Designing a nanobody against the Nudix domain of NudC

A lone tyrosine, on a strand in a site crowded with glutamates, is our landmark on the target: the Nudix hydrolase domain of the NAD-capped RNA hydrolase NudC from Stutzerimonas stutzeri. Our binder is a nanobody of 121 residues.

The target sequence: PRLSPSMIVLVTRGDELLLARSPRFAPGVYSTLAGYVEPGESVEQCVAREVREEVGVDIHPPQYIASQGWPFPHSLMLGFHAEYAGGEIVPQPEEIEDARWFHIDNLPALPARQSIARYLIELY

The starting nanobody: EVQLVESGGGVVQPGGSLRLSCAASGFRIRFFLIYWYRQAAGIERELIARIFNEDNIYYVDSVKGRFTISRDNSENTMYLQMNSLRAEDTGLYYCAKQRSALGRPEPEFIWGQGTLVTVSS

This is the structural model for those sequences.
Amino acid sequence: PRLSPSMIVLVTRGDELLLARSPRFAPGVYSTLAGYVEPGESVEQCVAREVREEVGVDIHPPQYIASQGWPFPHSLMLGFHAEYAGGEIVPQPEEIEDARWFHIDNLPALPARQSIARYLIELY
Amino acid sequence: EVQLVESGGGVVQPGGSLRLSCAASGFRIRFFLIYWYRQAAGIERELIARIFNEDNIYYVDSVKGRFTISRDNSENTMYLQMNSLRAEDTGLYYCAKQRSALGRPEPEFIWGQGTLVTVSS
Repeated sequence: PRLSPSMIVLVTRGDELLLARSPRFAPGVYSTLAGYVEPGESVEQCVAREVREEVGVDIHPPQYIASQGWPFPHSLMLGFHAEYAGGEIVPQPEEIEDARWFHIDNLPALPARQSIARYLIELY
Repeated sequence: EVQLVESGGGVVQPGGSLRLSCAASGFRIRFFLIYWYRQAAGIERELIARIFNEDNIYYVDSVKGRFTISRDNSENTMYLQMNSLRAEDTGLYYCAKQRSALGRPEPEFIWGQGTLVTVSS
């Protein structure tokens, strides 16, 4: 089987991190944004597009940080940091329960320590 | 409620044209990647085109040059202009939006009900 590329991105604004939660998350838990690379786009295009779709903001070109192989299914997740470039947060209707800026010194409950989402947050 | 409703399908002769519409509600279409898929009898749905904005449009090879995807943000509607139709274009045409990946282990889509296109002489 072939690998399906996906991305995960931590959007930053100085000492603040843009985190989001879906209704499916345990209460109070927030995470970074993620999405799947579509036919005909680059990973960088995917990152910018997914951030706009999920939370409505623009970013500067993302910086690749790390990747993680995911053997079930056949997935390759590419991790990024990206600086905020403008726009107001507009959470995707019915999909994103809440999205907002959190100061790095006052973060919400985060994903499990072993996740790439937590890694991106901790590295920043 | 997020919904997609297709219309504009019909019976047309080979070489003819049709314009399909995908009316969206519950979200603003201008901010999202929206897809056209088609499904011929006995075959899995196949991607044919998708649009995020005028600089980010994709067509599969079999429809390039014949189909044009577009959208009207003020009407919250996506379109598929189909020209030079062939018998193999016959099928049920769906528009789709992908659900957020956040909290989902696999891709999931919101689908319309479909609109039937029949190309026959």

Numbering runs sequentially along each chain, with no antibody scheme, and our landmark is the target's Y36. All structures and binding effects here come from a prediction model, and none from a laboratory test. Each round makes one or two swaps in the parent sequence, meaning the best nanobody so far.

Round 1. We begin in CDR3 with G103->Y, at a glycine whose backbone hydrogen-bonds to the target's R24. When this swap is introduced, the predicted complex is far weaker, and we keep the parent sequence. The model cannot place the variant reliably. A plausible reading is that this part of the loop has no room for a large ring.

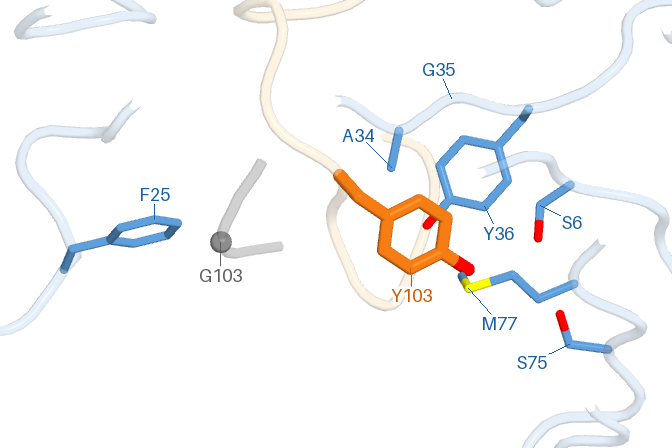
G103->Y, with the variant laid onto the earlier design's pose, showing the old residue in gray, the new in orange and target residues including F25, A34 and Y36 in blue. Each close-up shows one of several predicted models, with close polar atoms joined by dashes; the discussion ignores those that don't recur across predictions.

Round 2. R99->K/S100->R changes neighbours in CDR3. R99 forms a salt bridge with the target's E95, while S100 hydrogen-bonds to target E54 and, through its backbone, to E95. Provided these swaps are present, the binder's hold is expected to loosen greatly, so both are dropped. No dependable binding mode emerges. Arginine may be too long for the serine's place, but we cannot separate the two swaps.

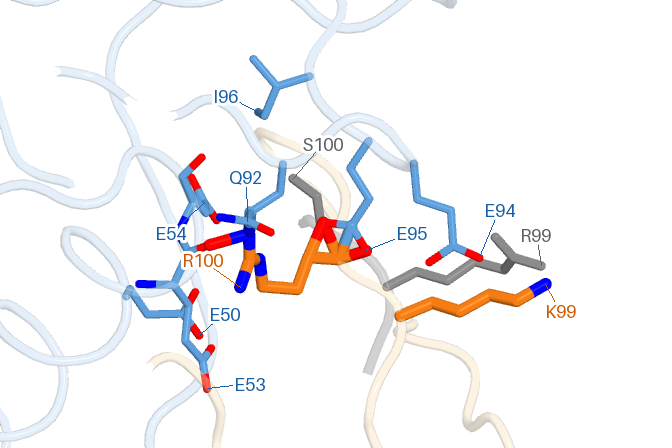
R99->K/S100->R, with target residues including E54, Q92, E95 and I96.

Round 3. Y58->D replaces a CDR2 ring that rests against the target's P39 and G40. Under this swap, the modelled interface becomes much weaker, and the tyrosine stays. The variant's placement is uncertain. Aromatic rings stack well on proline, and a short, charged aspartate is probably a poor substitute.

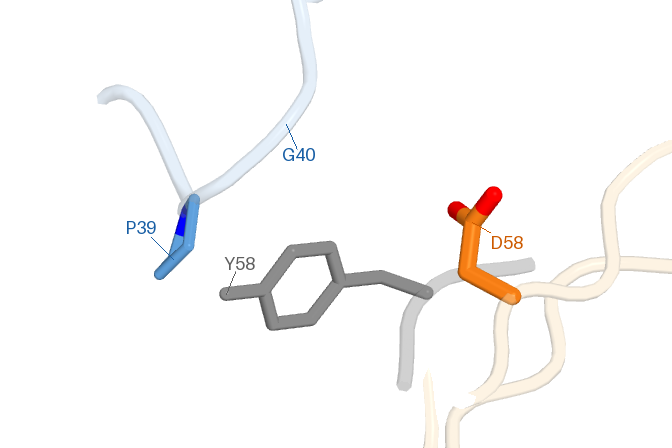
Y58->D beside the target's P39 and G40.

Round 4. Also in CDR2, R50->S removes an arginine that hydrogen-bonds to the backbone of the target's P39. The swap is a large predicted loss for binding and is set aside. We get no trustworthy structure, though serine is presumably too short to reach that backbone.

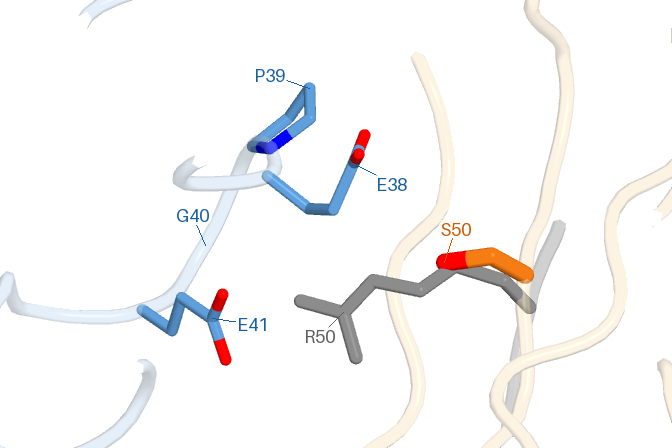
R50->S beside the target's E38, P39, G40 and E41.

Round 5. F32->E/F52->Y alters two rings: F32 in CDR1 lies against the target's E53 and Q92, and F52 in CDR2 against its R49, R52 and E53. In the prediction, this variant looks like a far worse binder than the parent sequence, which stands. It finds no convincing position on the target. A glutamate facing target E53 could be repelled, although this round alone cannot assign blame.

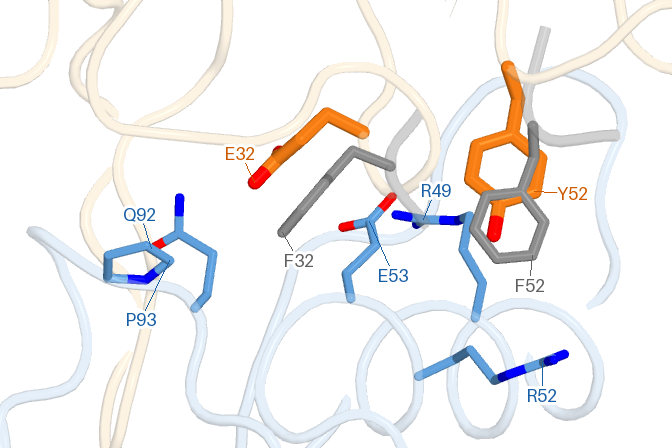
F32->E/F52->Y, with the target's R49, R52, E53, Q92 and P93.

Round 6. Q98->R changes a CDR3 glutamine that hydrogen-bonds to the target's E38. If it goes ahead, the parent sequence is predicted to be outperformed, so we carry R98 forward. The arginine lies against target Y36 and forms salt bridges with target E38, E50 and E53, while the binder's R104 gains a backbone hydrogen bond to Y36. Matching this acidic cluster likely outweighs the nearby positive charge of target R49.

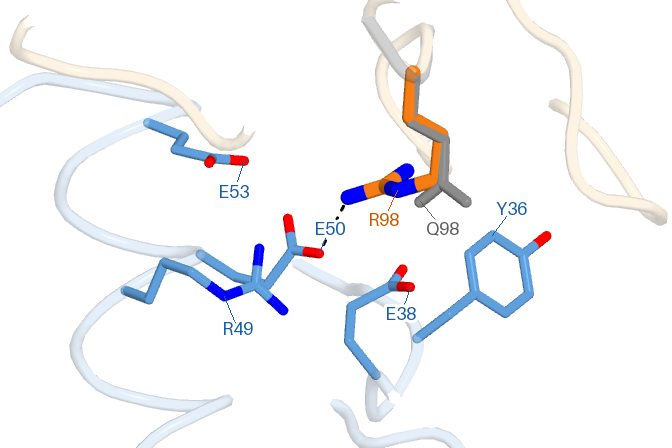
Q98->R among the target's Y36, E38, R49, E50 and E53.

Round 7. Now we try F52->Y alone, at a ring that currently touches the target's R49. With it introduced, the computed complex is tighter, and Y52 joins the parent sequence. Tyrosine keeps the same contact, and the binder's Y58 regains a touch on target G40 lost in round 6. These contacts hardly explain the gain. The result does point to F32->E as the trouble in round 5, though the parent sequence differed then.

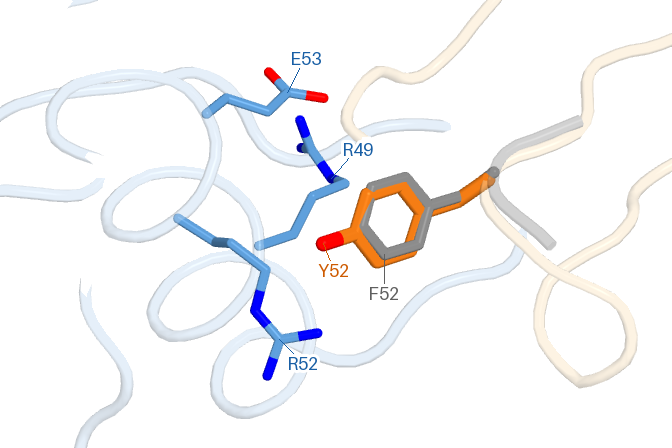
F52->Y beside the target's R49, R52 and E53.

Round 8. F32->Y/S100->A changes the ring against the target's E53 and Q92, and the serine bonded to its E54 and E95. With both present, the predicted grip holds about steady, and neither is adopted. Y32 adds a hydrogen bond to the backbone of target E53. A100 loses the serine's side-chain bond but nestles against target E54, E95 and I96. Either both swaps are tolerated or their effects cancel.

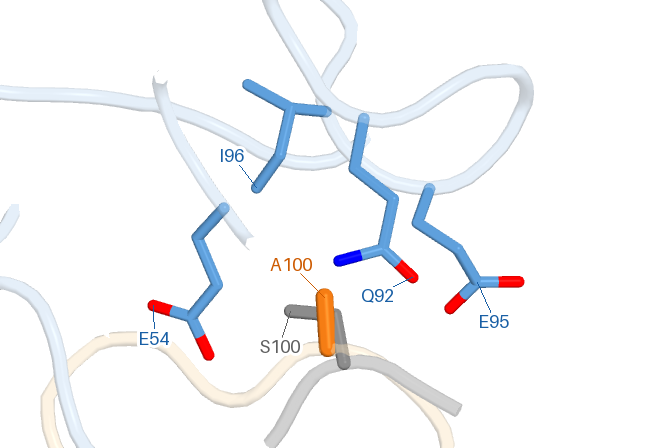
S100->A, with the target's E54, Q92, E95 and I96.

Round 9. F32->N/R104->W replaces that same CDR1 ring, along with a CDR3 arginine that touches the target's R24, pairs with its E95 and makes a backbone bond to its Y36. Under these swaps, the interface is predicted to become far weaker, and we discard them. N32 hydrogen-bonds to target Q92 but gives up the ring's packing, and W104 meets target W70 and Q114 instead of the arginine's partners. Either loss could be responsible.

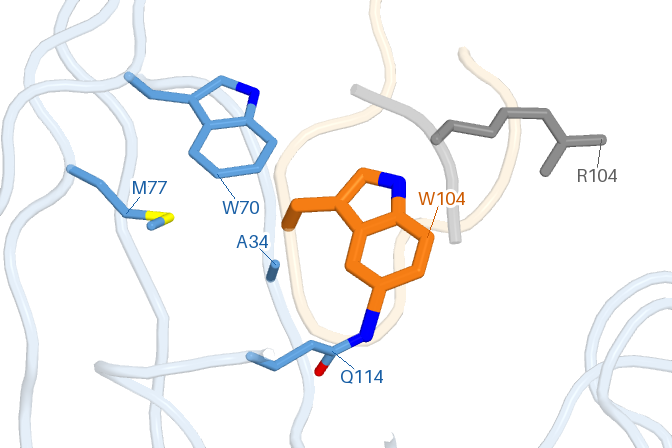
R104->W, with the old binder laid onto the new pose, near the target's A34, W70, M77 and Q114.

Round 10. I29->F concerns a CDR1 residue with no lasting contact with the target. The swap is a computed gain for binding, and we keep it. F29 makes no consistent contact either, but the binder's R28 and F31 now reach target V90 and G56 respectively, while its V2 lets go of target E94. The effect seems indirect, perhaps a reshaping of CDR1 around the larger side chain.

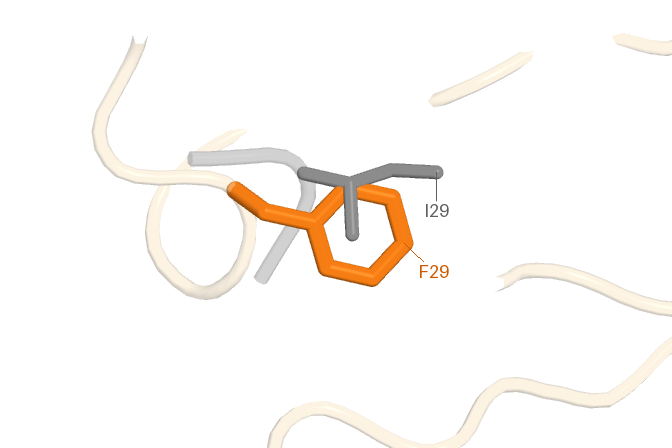
I29->F, with no target residue close enough to be drawn.

Round 11. G103->L returns to the glycine whose backbone bonds to the target's R24. The modelled variant looks like a worse binder than the parent sequence, so glycine remains. Leucine preserves that bond and adds contact with target E95, so the contacts do not explain the decline. As with tyrosine, bulk may strain the loop.

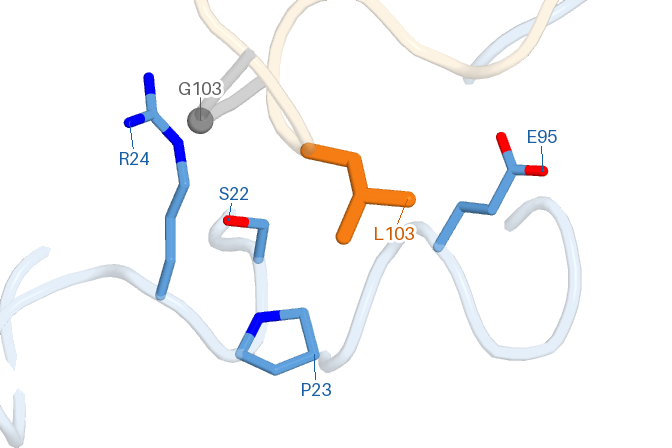
G103->L, with the old binder laid onto the new pose, near the target's S22, P23, R24 and E95.

Round 12. P107->M replaces a CDR3 proline that sits against the target's Y36. If this goes ahead, the parent sequence is expected to be much the better binder, so proline stays. Methionine still touches Y36 and reaches target P73, but contacts shift elsewhere, and the binder's F31 leaves target G56. Proline's rigidity may be what keeps CDR3 in shape.

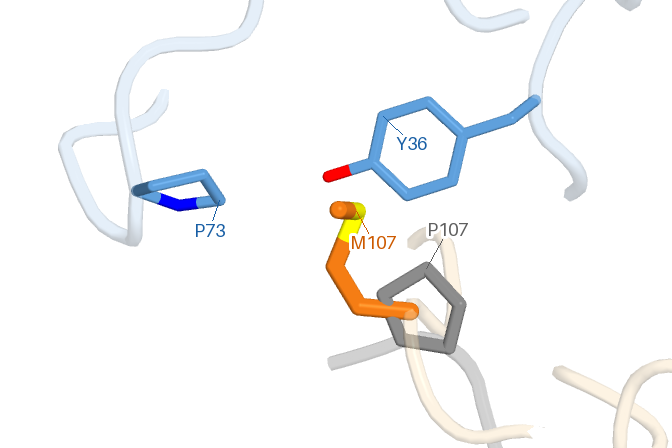
P107->M beside the target's Y36 and P73.

Round 13. S100->D changes only the serine that bonds to the target's E54 and E95. When aspartate comes in, the predicted complex is far weaker, and we retain serine. D100 loses both bonds and merely grazes target Q92 and E95. The neighbouring glutamates probably repel its negative charge.

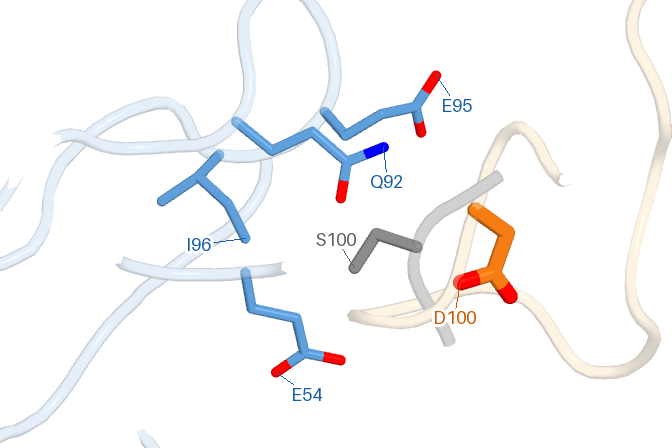
S100->D, with the target's E54, Q92, E95 and I96.

Round 14. L33->A/R99->L spans CDR1 and CDR3. L33 touches the target's E38 and R49 and makes a backbone bond to its E53, while R99 pairs with target E95. Provided both swaps are present, the modelled hold tightens, and both enter the parent sequence. A33 keeps just the backbone bond, and L99 still leans on E95, whose salt bridge now comes from the binder's K97 rather than R99 and R104. The binder's A101 also gains a backbone bond to target E54. The loops may seat better, but neither swap can claim the credit alone.

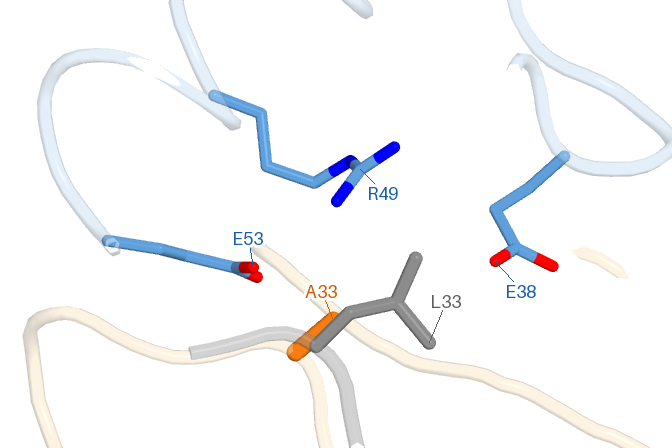
L33->A beside the target's E38, R49 and E53.

Round 15. R104->Q replaces the arginine that lies against the target's R24, like charges notwithstanding, and bonds through its backbone to target Y36. Under this swap, the computed interface becomes weaker, so arginine is kept. Glutamine still touches R24, but the backbone bond disappears, and the binder's R98 and A101 also lose contact with Y36. The arginine seems to help hold CDR3 against our landmark.

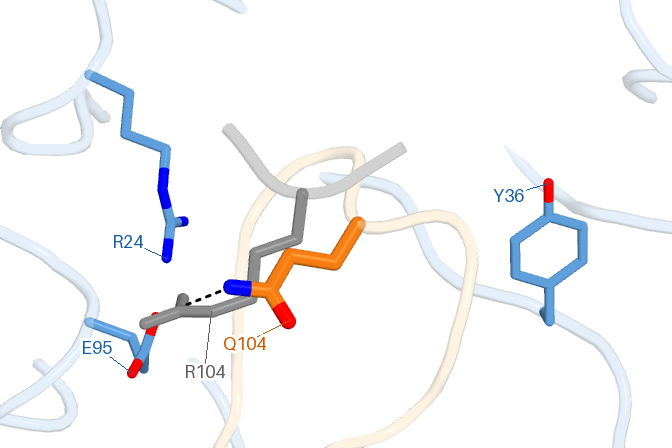
R104->Q, with the target's R24, Y36 and E95.

Round 16. A101->D changes a CDR3 alanine that touches the target's G35 and Y36 and makes a backbone bond to its E54. The swap is predicted to be roughly binding-neutral and is not taken up. Aspartate keeps the packing and hydrogen-bonds to the backbone of Y36, but sits near the negative charge of target E50. The new bond and the repulsion may offset each other.

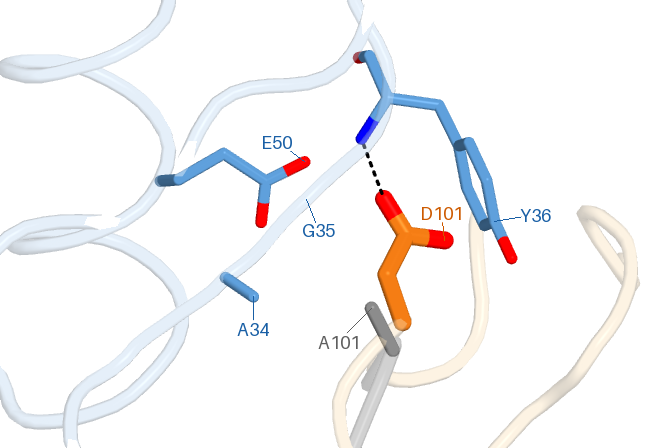
A101->D beside the target's A34, G35, Y36 and E50.

Round 17. L99->F exchanges the leucine resting on the target's E95 for a ring. In the model, this variant looks like neither a better nor a worse binder than the parent sequence, so leucine stays. Phenylalanine touches the same glutamate, suggesting that extra bulk finds little more to grip.

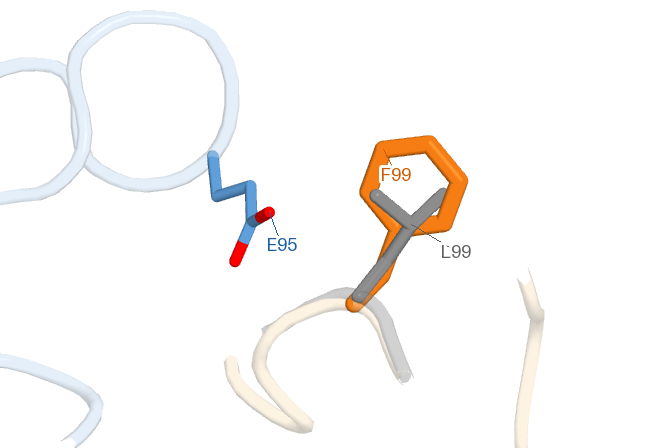
L99->F beside the target's E95.

Round 18. G103->A adds a methyl group to the glycine bonded to the target's R24. If it goes ahead, the parent sequence is predicted to be about matched as a binder, and we keep glycine. Alanine trades the backbone bond for packing against target R24 and F25. Size seems to govern this position, since alanine is tolerated, leucine fares worse and tyrosine far worse.

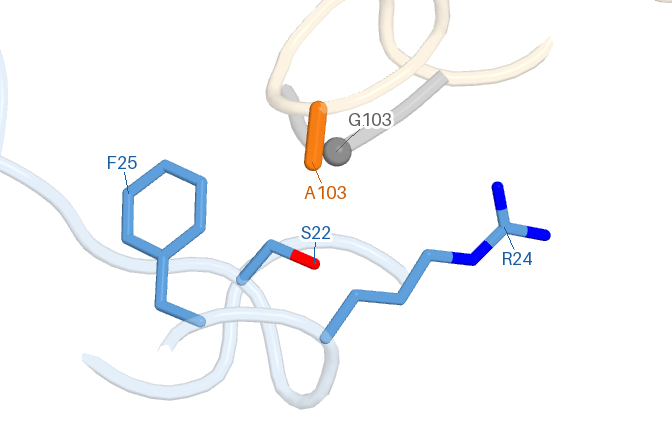
G103->A beside the target's S22, R24 and F25.

The best design overall comes from round 14 and carries I29->F/L33->A/F52->Y/Q98->R/R99->L. It is predicted to bind far better than the starting nanobody, with a confidently modelled interface.

The final sequence: EVQLVESGGGVVQPGGSLRLSCAASGFRFRFFAIYWYRQAAGIERELIARIYNEDNIYYVDSVKGRFTISRDNSENTMYLQMNSLRAEDTGLYYCAKRLSALGRPEPEFIWGQGTLVTVSS

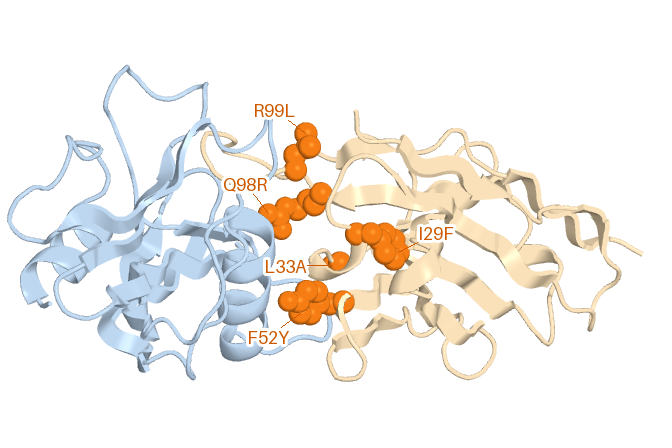
The whole final complex, with the target in pale blue, the binder in pale orange and the side chains that differ from the start as orange spheres.

So what does this target want? The predictions favor a CDR3 gathered around the target's Y36, with arginine at binder position 98 to meet the nearby glutamates, arginine at 104 and proline at 107. They favor a small, uncharged residue at 100 and glycine or alanine at 103. Position 99 accepts leucine or phenylalanine, and 101 accepts alanine or aspartate.

In CDR2, they favor R50 and Y58 against the target's P39 loop, and tyrosine at 52 against its R49. In CDR1, they favor phenylalanine at 29, apparently for loop shape. An aromatic ring at 32 and alanine at 33 also look suitable, though that evidence comes only from paired swaps.

The predictions argue against bulk at binder position 103, aspartate at 58 or 100, serine at 50 and methionine at 107. They also caution against removing an arginine merely because it sits near a like charge, since it may be supporting the rest of the loop.